The surface covered by the antibody Fv lay mostly along the loops of a translation elongation factor-like protein from Anaerolineaceae, where exposed hydrophobic side chains sat among charged and polar ones. All structures and binding effects described here were computed, and none was measured.

Target sequence: MEGKKVGEVVHYYDRISVAVIDVRGALKIGDTVHFLGHGSDFQQSISSMQIENEPILQANLGDMIALKTIKPVKRGTTLYVITD

Starting Fv: VH: EVQLQQSGAEVVRSGASVKLSCTASGFTITSYEMHWVKQRPEKGLEWIGWILAGRGAYYVPKFQGKATMTADTSSNTAYLQLSSLTSEDTAVYYCNAFKDNFDAIYDYWGQGTLVTVSA VL: DIVMTQSQKFMSTSVGDRVSITCKASQNVYNELAWYQQKPGQSPKLMIYSATSRYTGVPDRFTGSGSGTDFTLTISNMQSEDLADYFCQQYVVVNRTFGAGTKLELK

Structure prediction before any mutation:
């Protein structure tokens, strides 16, 4: 599976299923991402993202975003955008 | 009081365009996803997409080229333009303001606008 | 597209009944499932999100259950104001889709 690394989970809020991601590459609404590592190996669509409680359509290197995950993830889990 | 007020019913000719409005009061649209939804009795609810005022929009593929969403932050109003109208565009169109700030969900709907496309 | 199927288009009920409306997704939507209520001439009203969480102001007689592909909206002690169309909606992918609806009618 080929994917471009776009970030790393730096925190997870279990009660609300929200991961905080340190973004290292371009990521946008509609992308499919692969969460990999620390017990995670799953894909999901990006249907919403936020910076500081404000919705955004895309994130770039240096952004710290929040996004809802379909499964719990641990700190250190890597995100890849799946290329078609 | 939170309200989304939509523009009035439209009767328009096939092939023409129409622009619908949705004005928010009690909140600022820039902090919300402004969604548009099409409803036909036999087809149910179809999601068109959403706009972040001043930042961009996402469209469901079947509505690209048909629908254009815009917003005017100074008037706190979202717009939906429908082009090249056909009978398939006859429907009620709703605007919906959505926000999830992780403490609470906010979900507000306009009253809907009937668009009737005549031959 | 993820197809949301509500197998019963109509359901007959009486005030005081327990009513269960089902919804099936064509693929796993996890807990990313909402239920909407719509009365004639009105816009949809969010009732349940995240499969089981009641939206603000929704009476506790409305209960959402299920996960994955099979979901249920249950109305305990049905009231006359609960007569409406009910739609499920998935939002697991960016292209959200709705079920065709289940209309509650009086017997």

Binder residues carry the prefix H: (heavy chain) or L: (light chain), target residues have none, and numbering is sequential along each chain. In the starting model, CDR-H2 lay against the stretch from Glu54 to Leu57, CDR-H3 reached Ile16, Gln50 and their neighbours, and the light chain covered the region around Ser45 and Ile70. Each step was compared with the parent sequence, the best design up to that point.

The first edit, H:L52F, replaced a CDR-H2 leucine that rested on Pro55, Ile56 and Leu57. It was predicted to destabilize the complex strongly and was dropped. The variant could not be placed reliably on the target, suggesting that a phenyl ring was too bulky for this site.

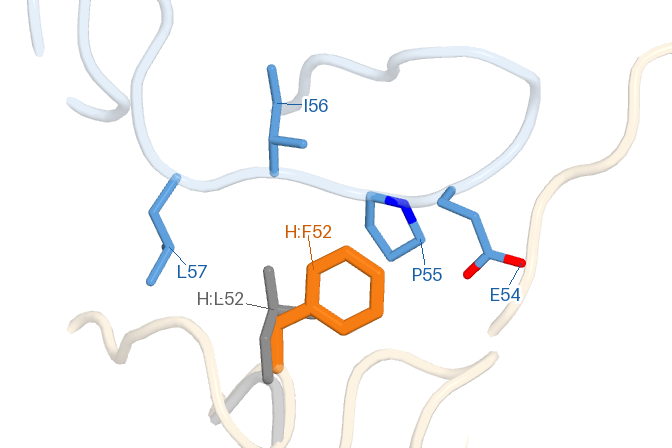
H:L52F laid onto the parent pose near Glu54, Pro55, Ile56 and Leu57, with the old side chain gray, the new one orange and target residues blue. Throughout, dashed lines are the polar contacts of just the one model drawn; the text counts only contacts that most of the models share.

H:Y106F removed the hydroxyl from a CDR-H3 tyrosine that had no consistent target contact. The calculation was essentially indifferent, and the parent sequence was kept. The phenylalanine also stayed clear of the target, and a new salt bridge between H:Asp103 and Arg15 brought no evident benefit.

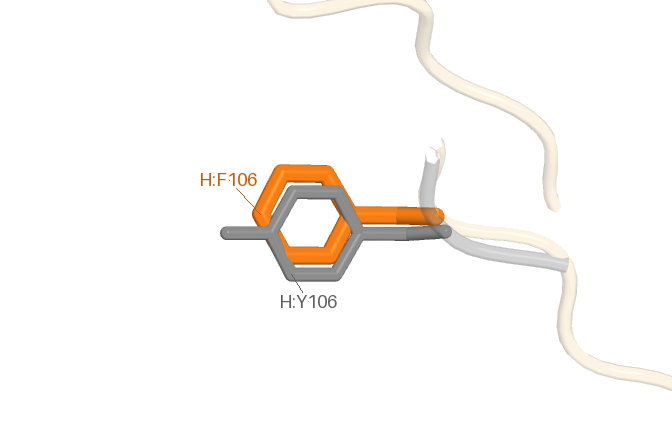
H:Y106F, with no target residue near enough to be drawn.

In CDR-L1, L:Y30L replaced a tyrosine lying against Ile70 and Lys71. The calculation strongly disfavored the edit, so the tyrosine stayed. No dependable binding geometry emerged; leucine probably could not match the broad face that the ring offered to the isoleucine and the lysine's aliphatic stem.

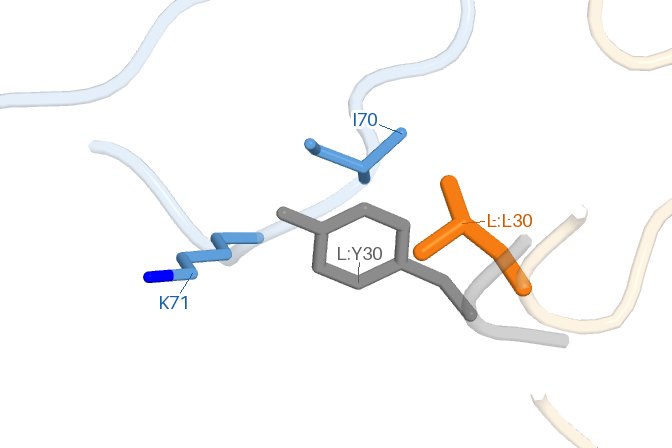
L:Y30L beside Ile70 and Lys71.

The next step combined H:T30Y + H:K99R + L:V92I, in CDR-H1, CDR-H3 and CDR-L3. The old residues only grazed the target: H:Thr30 at Glu54, H:Lys99 at Asn53, and L:Val92 at Ser45 and Ile70. Together the edits were predicted to stabilize the complex, and all three entered the parent sequence. H:Arg99 formed a hydrogen bond to the Asn53 backbone and a salt bridge with Glu54, which also gained a hydrogen bond from H:Ser31. H:Tyr30 and L:Ile92 remained peripheral. The guanidinium group, able to engage several acceptors at once, was a plausible source of the gain, but no edit was tested alone.

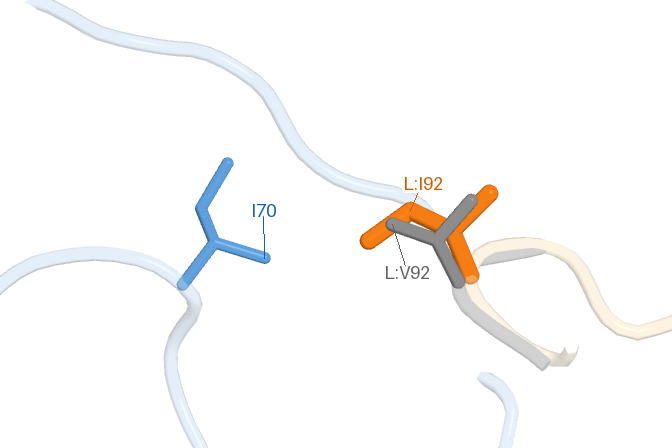
L:V92I beside Ile70.

In H:A104N + L:V93I + L:N95P, spanning both CDR3 loops, only L:Val93 had been in steady contact with the target, at Ser45. This combination was disfavored by the calculation and set aside. L:Ile93 still met Ser45, and the other two positions remained unengaged. The L:Tyr91 backbone gained a hydrogen bond to Ser47, while L:Val94 lost contact with Ile29. CDR-L3 may have been reshaped, although the cost could not be assigned to one edit.

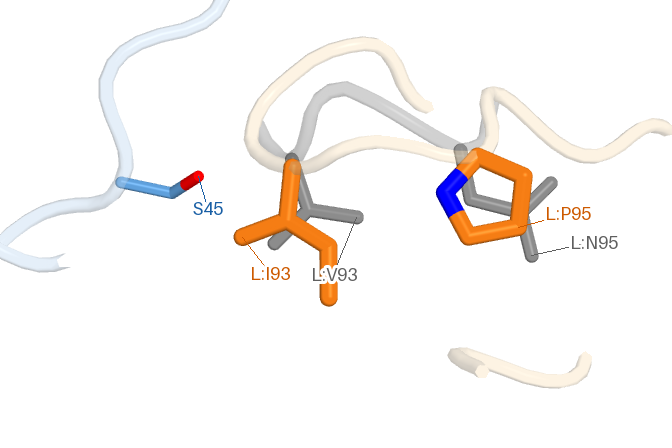
L:V93I + L:N95P shown with Ser45.

H:D100E lengthened a CDR-H3 aspartate that paired with Lys68 and formed a backbone hydrogen bond to Gln50. A large destabilization was predicted, and the aspartate was retained. Glutamate preserved both interactions, and H:Asp103 paired with Arg15, but H:Phe102 lost Val18, Gln50 and Ala66. The extra methylene may have displaced the loop, though these contact changes alone need not account for so large a penalty.

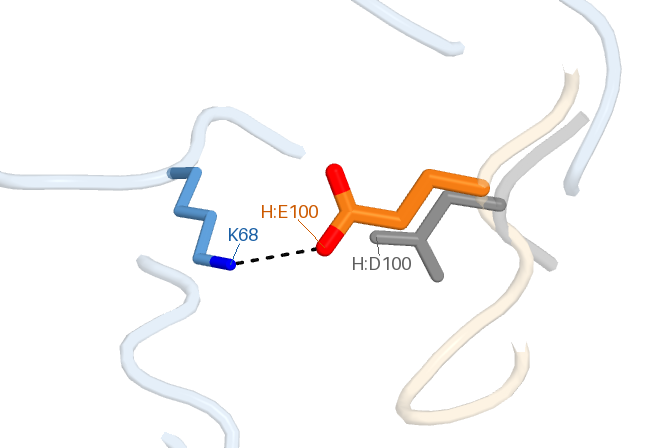
H:D100E beside Lys68.

H:G56S added a side chain to a CDR-H2 glycine that brushed Leu57. Serine was heavily disfavored and was not adopted. The model gave no trustworthy pose, perhaps because the loop needed a backbone conformation accessible mainly to glycine, or because space beside Leu57 was limited.

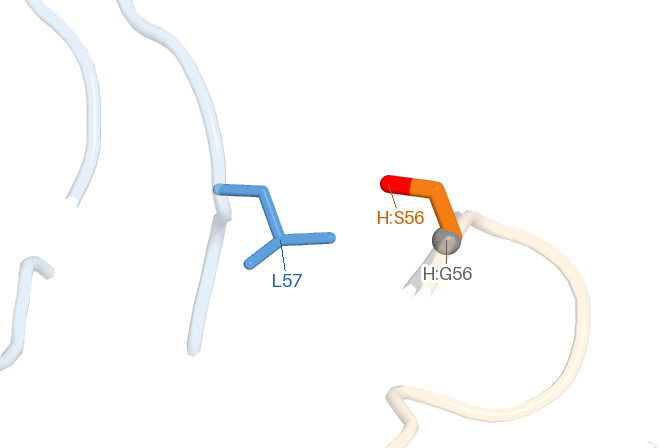
H:G56S beside Leu57.

H:F102M altered the CDR-H3 phenylalanine that nestled among Ile16, Val18, Gln50, Ala66 and Lys68. The edit was predicted to destabilize the complex and was discarded. Methionine kept Val18, Gln50 and Ala66 but missed Ile16 and Lys68, so a slender, flexible chain apparently covered this patch less well than a ring.

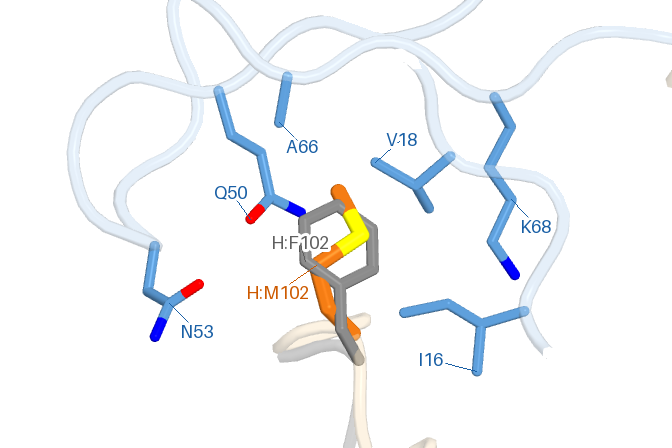
H:F102M among Ile16, Val18, Gln50, Asn53, Ala66 and Lys68.

H:L52F was then repeated in the current parent sequence, where the leucine still lay on Pro55, Ile56 and Leu57. Once more the calculation strongly disfavored it, and leucine remained. Again no reliable pose was found, implying that the edits accepted in between had made no room for the ring.

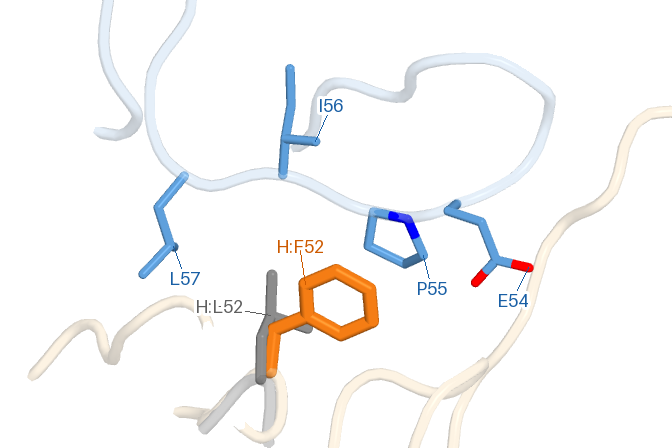
H:L52F near Glu54, Pro55, Ile56 and Leu57.

H:F102N put a small amide in place of the ring that contacted Ile16, Val18, Gln50, Ala66 and Lys68. The predicted loss of stability was large, and the edit was rejected. Unlike the methionine variant, this one had no well-defined placement. The order of phenylalanine, methionine and asparagine suggested a need for hydrophobic bulk.

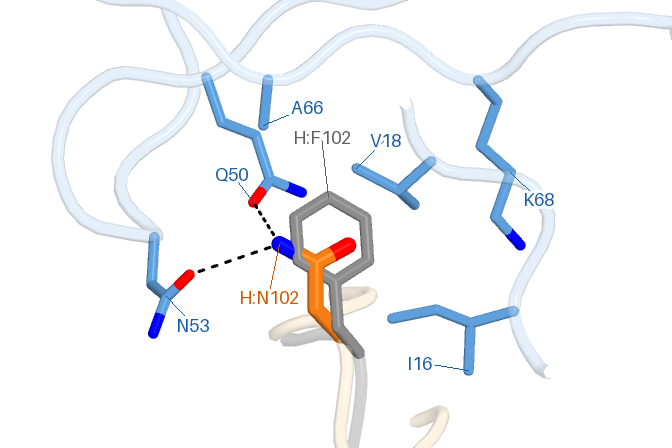
H:F102N among Ile16, Val18, Gln50, Asn53, Ala66 and Lys68.

L:E32F replaced a CDR-L1 glutamate that made no persistent contact with the target. It was favored by the calculation and carried forward. The new ring settled against Lys68 and Ile70, and the L:Tyr91 backbone formed a hydrogen bond to Ser47. An unengaged charge had probably been traded for useful nonpolar surface, extending the aromatic cover of Ile70.

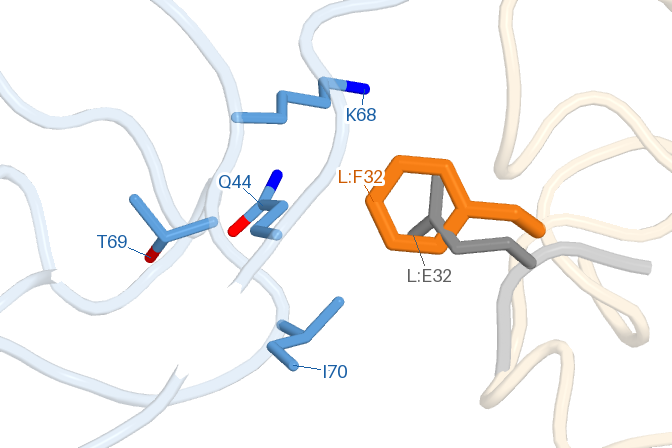
L:E32F shown with Gln44, Lys68, Thr69 and Ile70.

H:L52I moved the branch point of the side chain resting on Pro55, Ile56 and Leu57. Predicted stability was about the same, so the parent sequence kept its leucine. Isoleucine reached the same residues, and H:Arg55 gained a salt bridge with Glu54. The site seemed to tolerate a different shape when size and hydrophobicity were conserved.

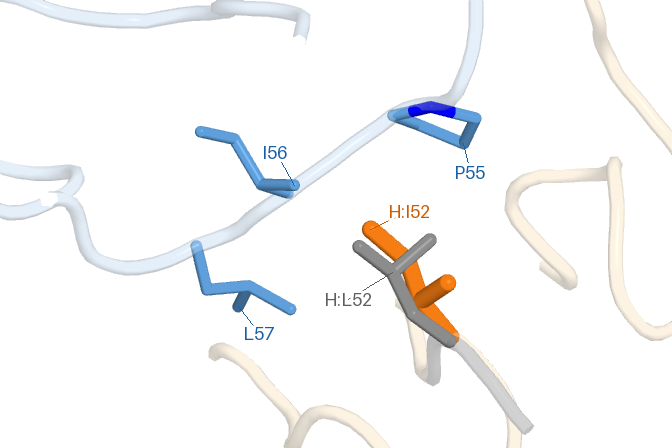
H:L52I beside Pro55, Ile56 and Leu57.

H:L52D exchanged that same leucine, on Pro55, Ile56 and Leu57, for a short acid. This was predicted to destabilize the complex severely and was not kept. Aspartate held only Leu57, and H:Arg99 lost its salt bridge with Glu54. New contacts from H:Glu33 to Ser48 and from H:Trp50 to Ser48 and Pro55 did not compensate. A carboxylate was presumably costly on a nonpolar patch next to Glu54.

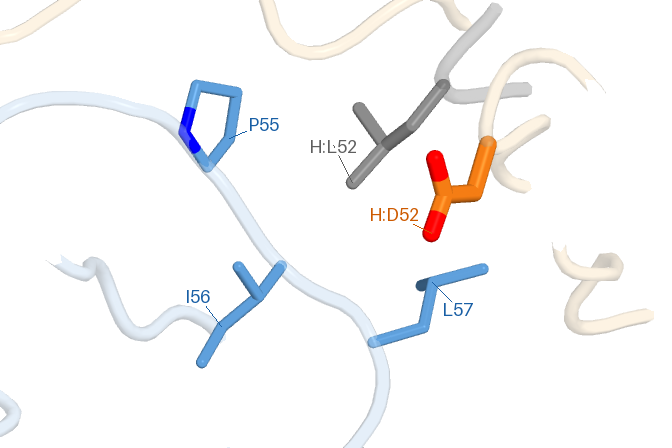
H:L52D beside Pro55, Ile56 and Leu57.

In CDR-H1, H:Y32E replaced a tyrosine in glancing contact with Pro55. The calculation disfavored it, leaving the parent sequence unchanged. The glutamate found no steady partner, and the hydrogen bond from H:Ser31 to Glu54 disappeared, although H:Asp103 paired with Arg15. The ring may have supported its neighbour, or the added charge may have repelled Glu54.

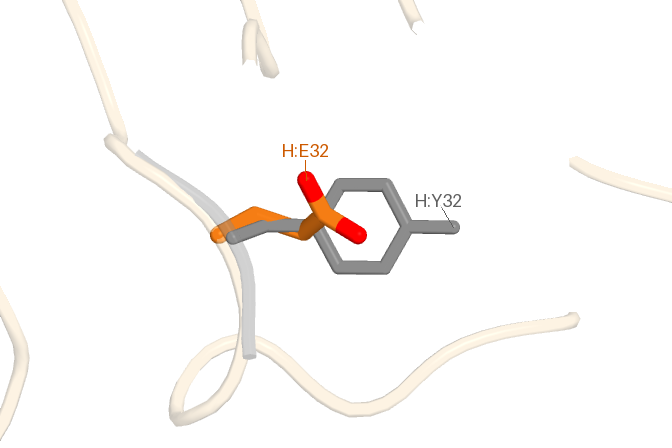
H:Y32E, with no target residue near enough to be drawn.

H:D103G removed the side chain of a CDR-H3 aspartate that had no stable target contact in the parent sequence. The edit was predicted to stabilize the complex and was accepted. Glycine lightly touched Ile16, while H:Phe102 gained Tyr13 and gave up Val18, Gln50 and Ala66. Added backbone freedom may have let the ring find a better seat. The same contacts had been lost with H:D100E, so their loss was not necessarily harmful in itself.

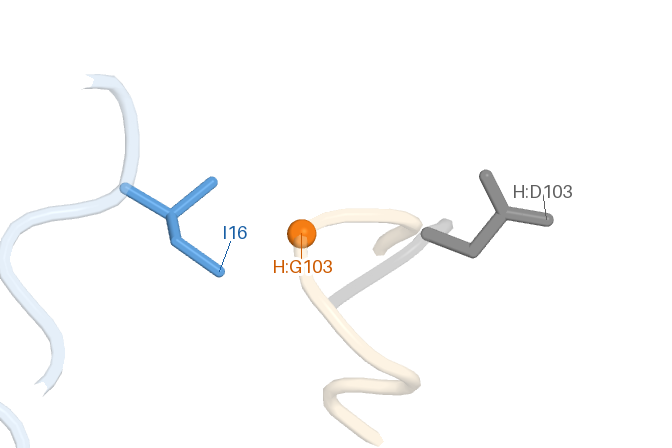
H:D103G beside Ile16.

H:R55H shortened a CDR-H2 arginine that donated a hydrogen bond to the Pro55 backbone. Histidine was strongly disfavored by the calculation, and arginine was retained. The new residue merely skimmed Leu57, and H:Arg99 lost its bond to Asn53, although H:Glu33 gained contact with Pro55. Histidine likely lacked the reach to engage the backbone carbonyl.

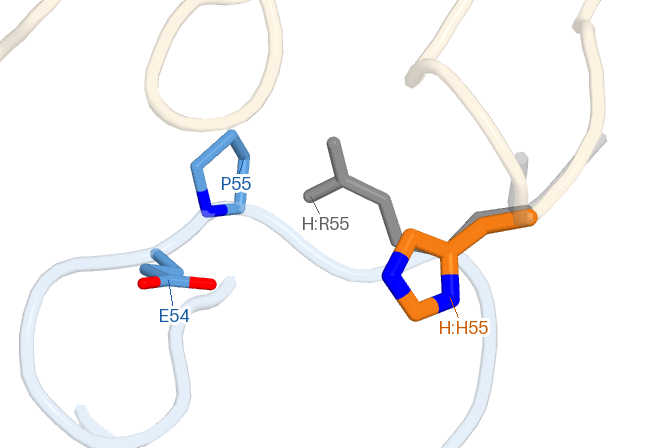
H:R55H beside Glu54 and Pro55.

The best design overall carried H:T30Y + H:K99R + H:D103G + L:E32F + L:V92I. The calculation strongly favored it over the starting Fv and modelled its interface with confidence.

Final Fv: VH: EVQLQQSGAEVVRSGASVKLSCTASGFTIYSYEMHWVKQRPEKGLEWIGWILAGRGAYYVPKFQGKATMTADTSSNTAYLQLSSLTSEDTAVYYCNAFRDNFGAIYDYWGQGTLVTVSA VL: DIVMTQSQKFMSTSVGDRVSITCKASQNVYNFLAWYQQKPGQSPKLMIYSATSRYTGVPDRFTGSGSGTDFTLTISNMQSEDLADYFCQQYIVVNRTFGAGTKLELK

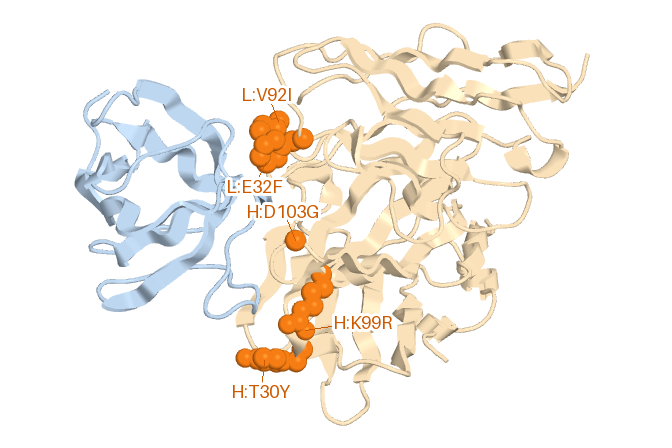
The whole final complex, with the target pale blue, the binder pale orange and side chains that differ from the start as orange spheres.

Taken together, the predictions favored hydrophobic cover on three parts of the target. Pro55, Ile56 and Leu57 called for a medium aliphatic residue, H:Leu52 or isoleucine, accompanied by the untested H:Trp50 on Ile29 and Leu57. The region around Ile16 preferred the ring of H:Phe102, which also reached Tyr13 when followed by H:Gly103. Ile70 and its neighbours suited the aromatic pair L:Tyr30 and L:Phe32. Around these patches, the favored design placed long hydrogen-bond donors, H:Arg55 and H:Arg99, against the stretch from Asn53 to Pro55, although the latter was introduced only in combination. It also kept the short H:Asp100 and the compact H:Gly56.

The calculation argued against aromatic bulk or an acid in place of H:Leu52, nonaromatic replacements for H:Phe102 or L:Tyr30, an acid in place of H:Tyr32, shortening H:Arg55, and enlarging H:Gly56 or H:Asp100. An added salt bridge was a poor guide by itself, since the one between H:Asp103 and Arg15 never accompanied a predicted improvement.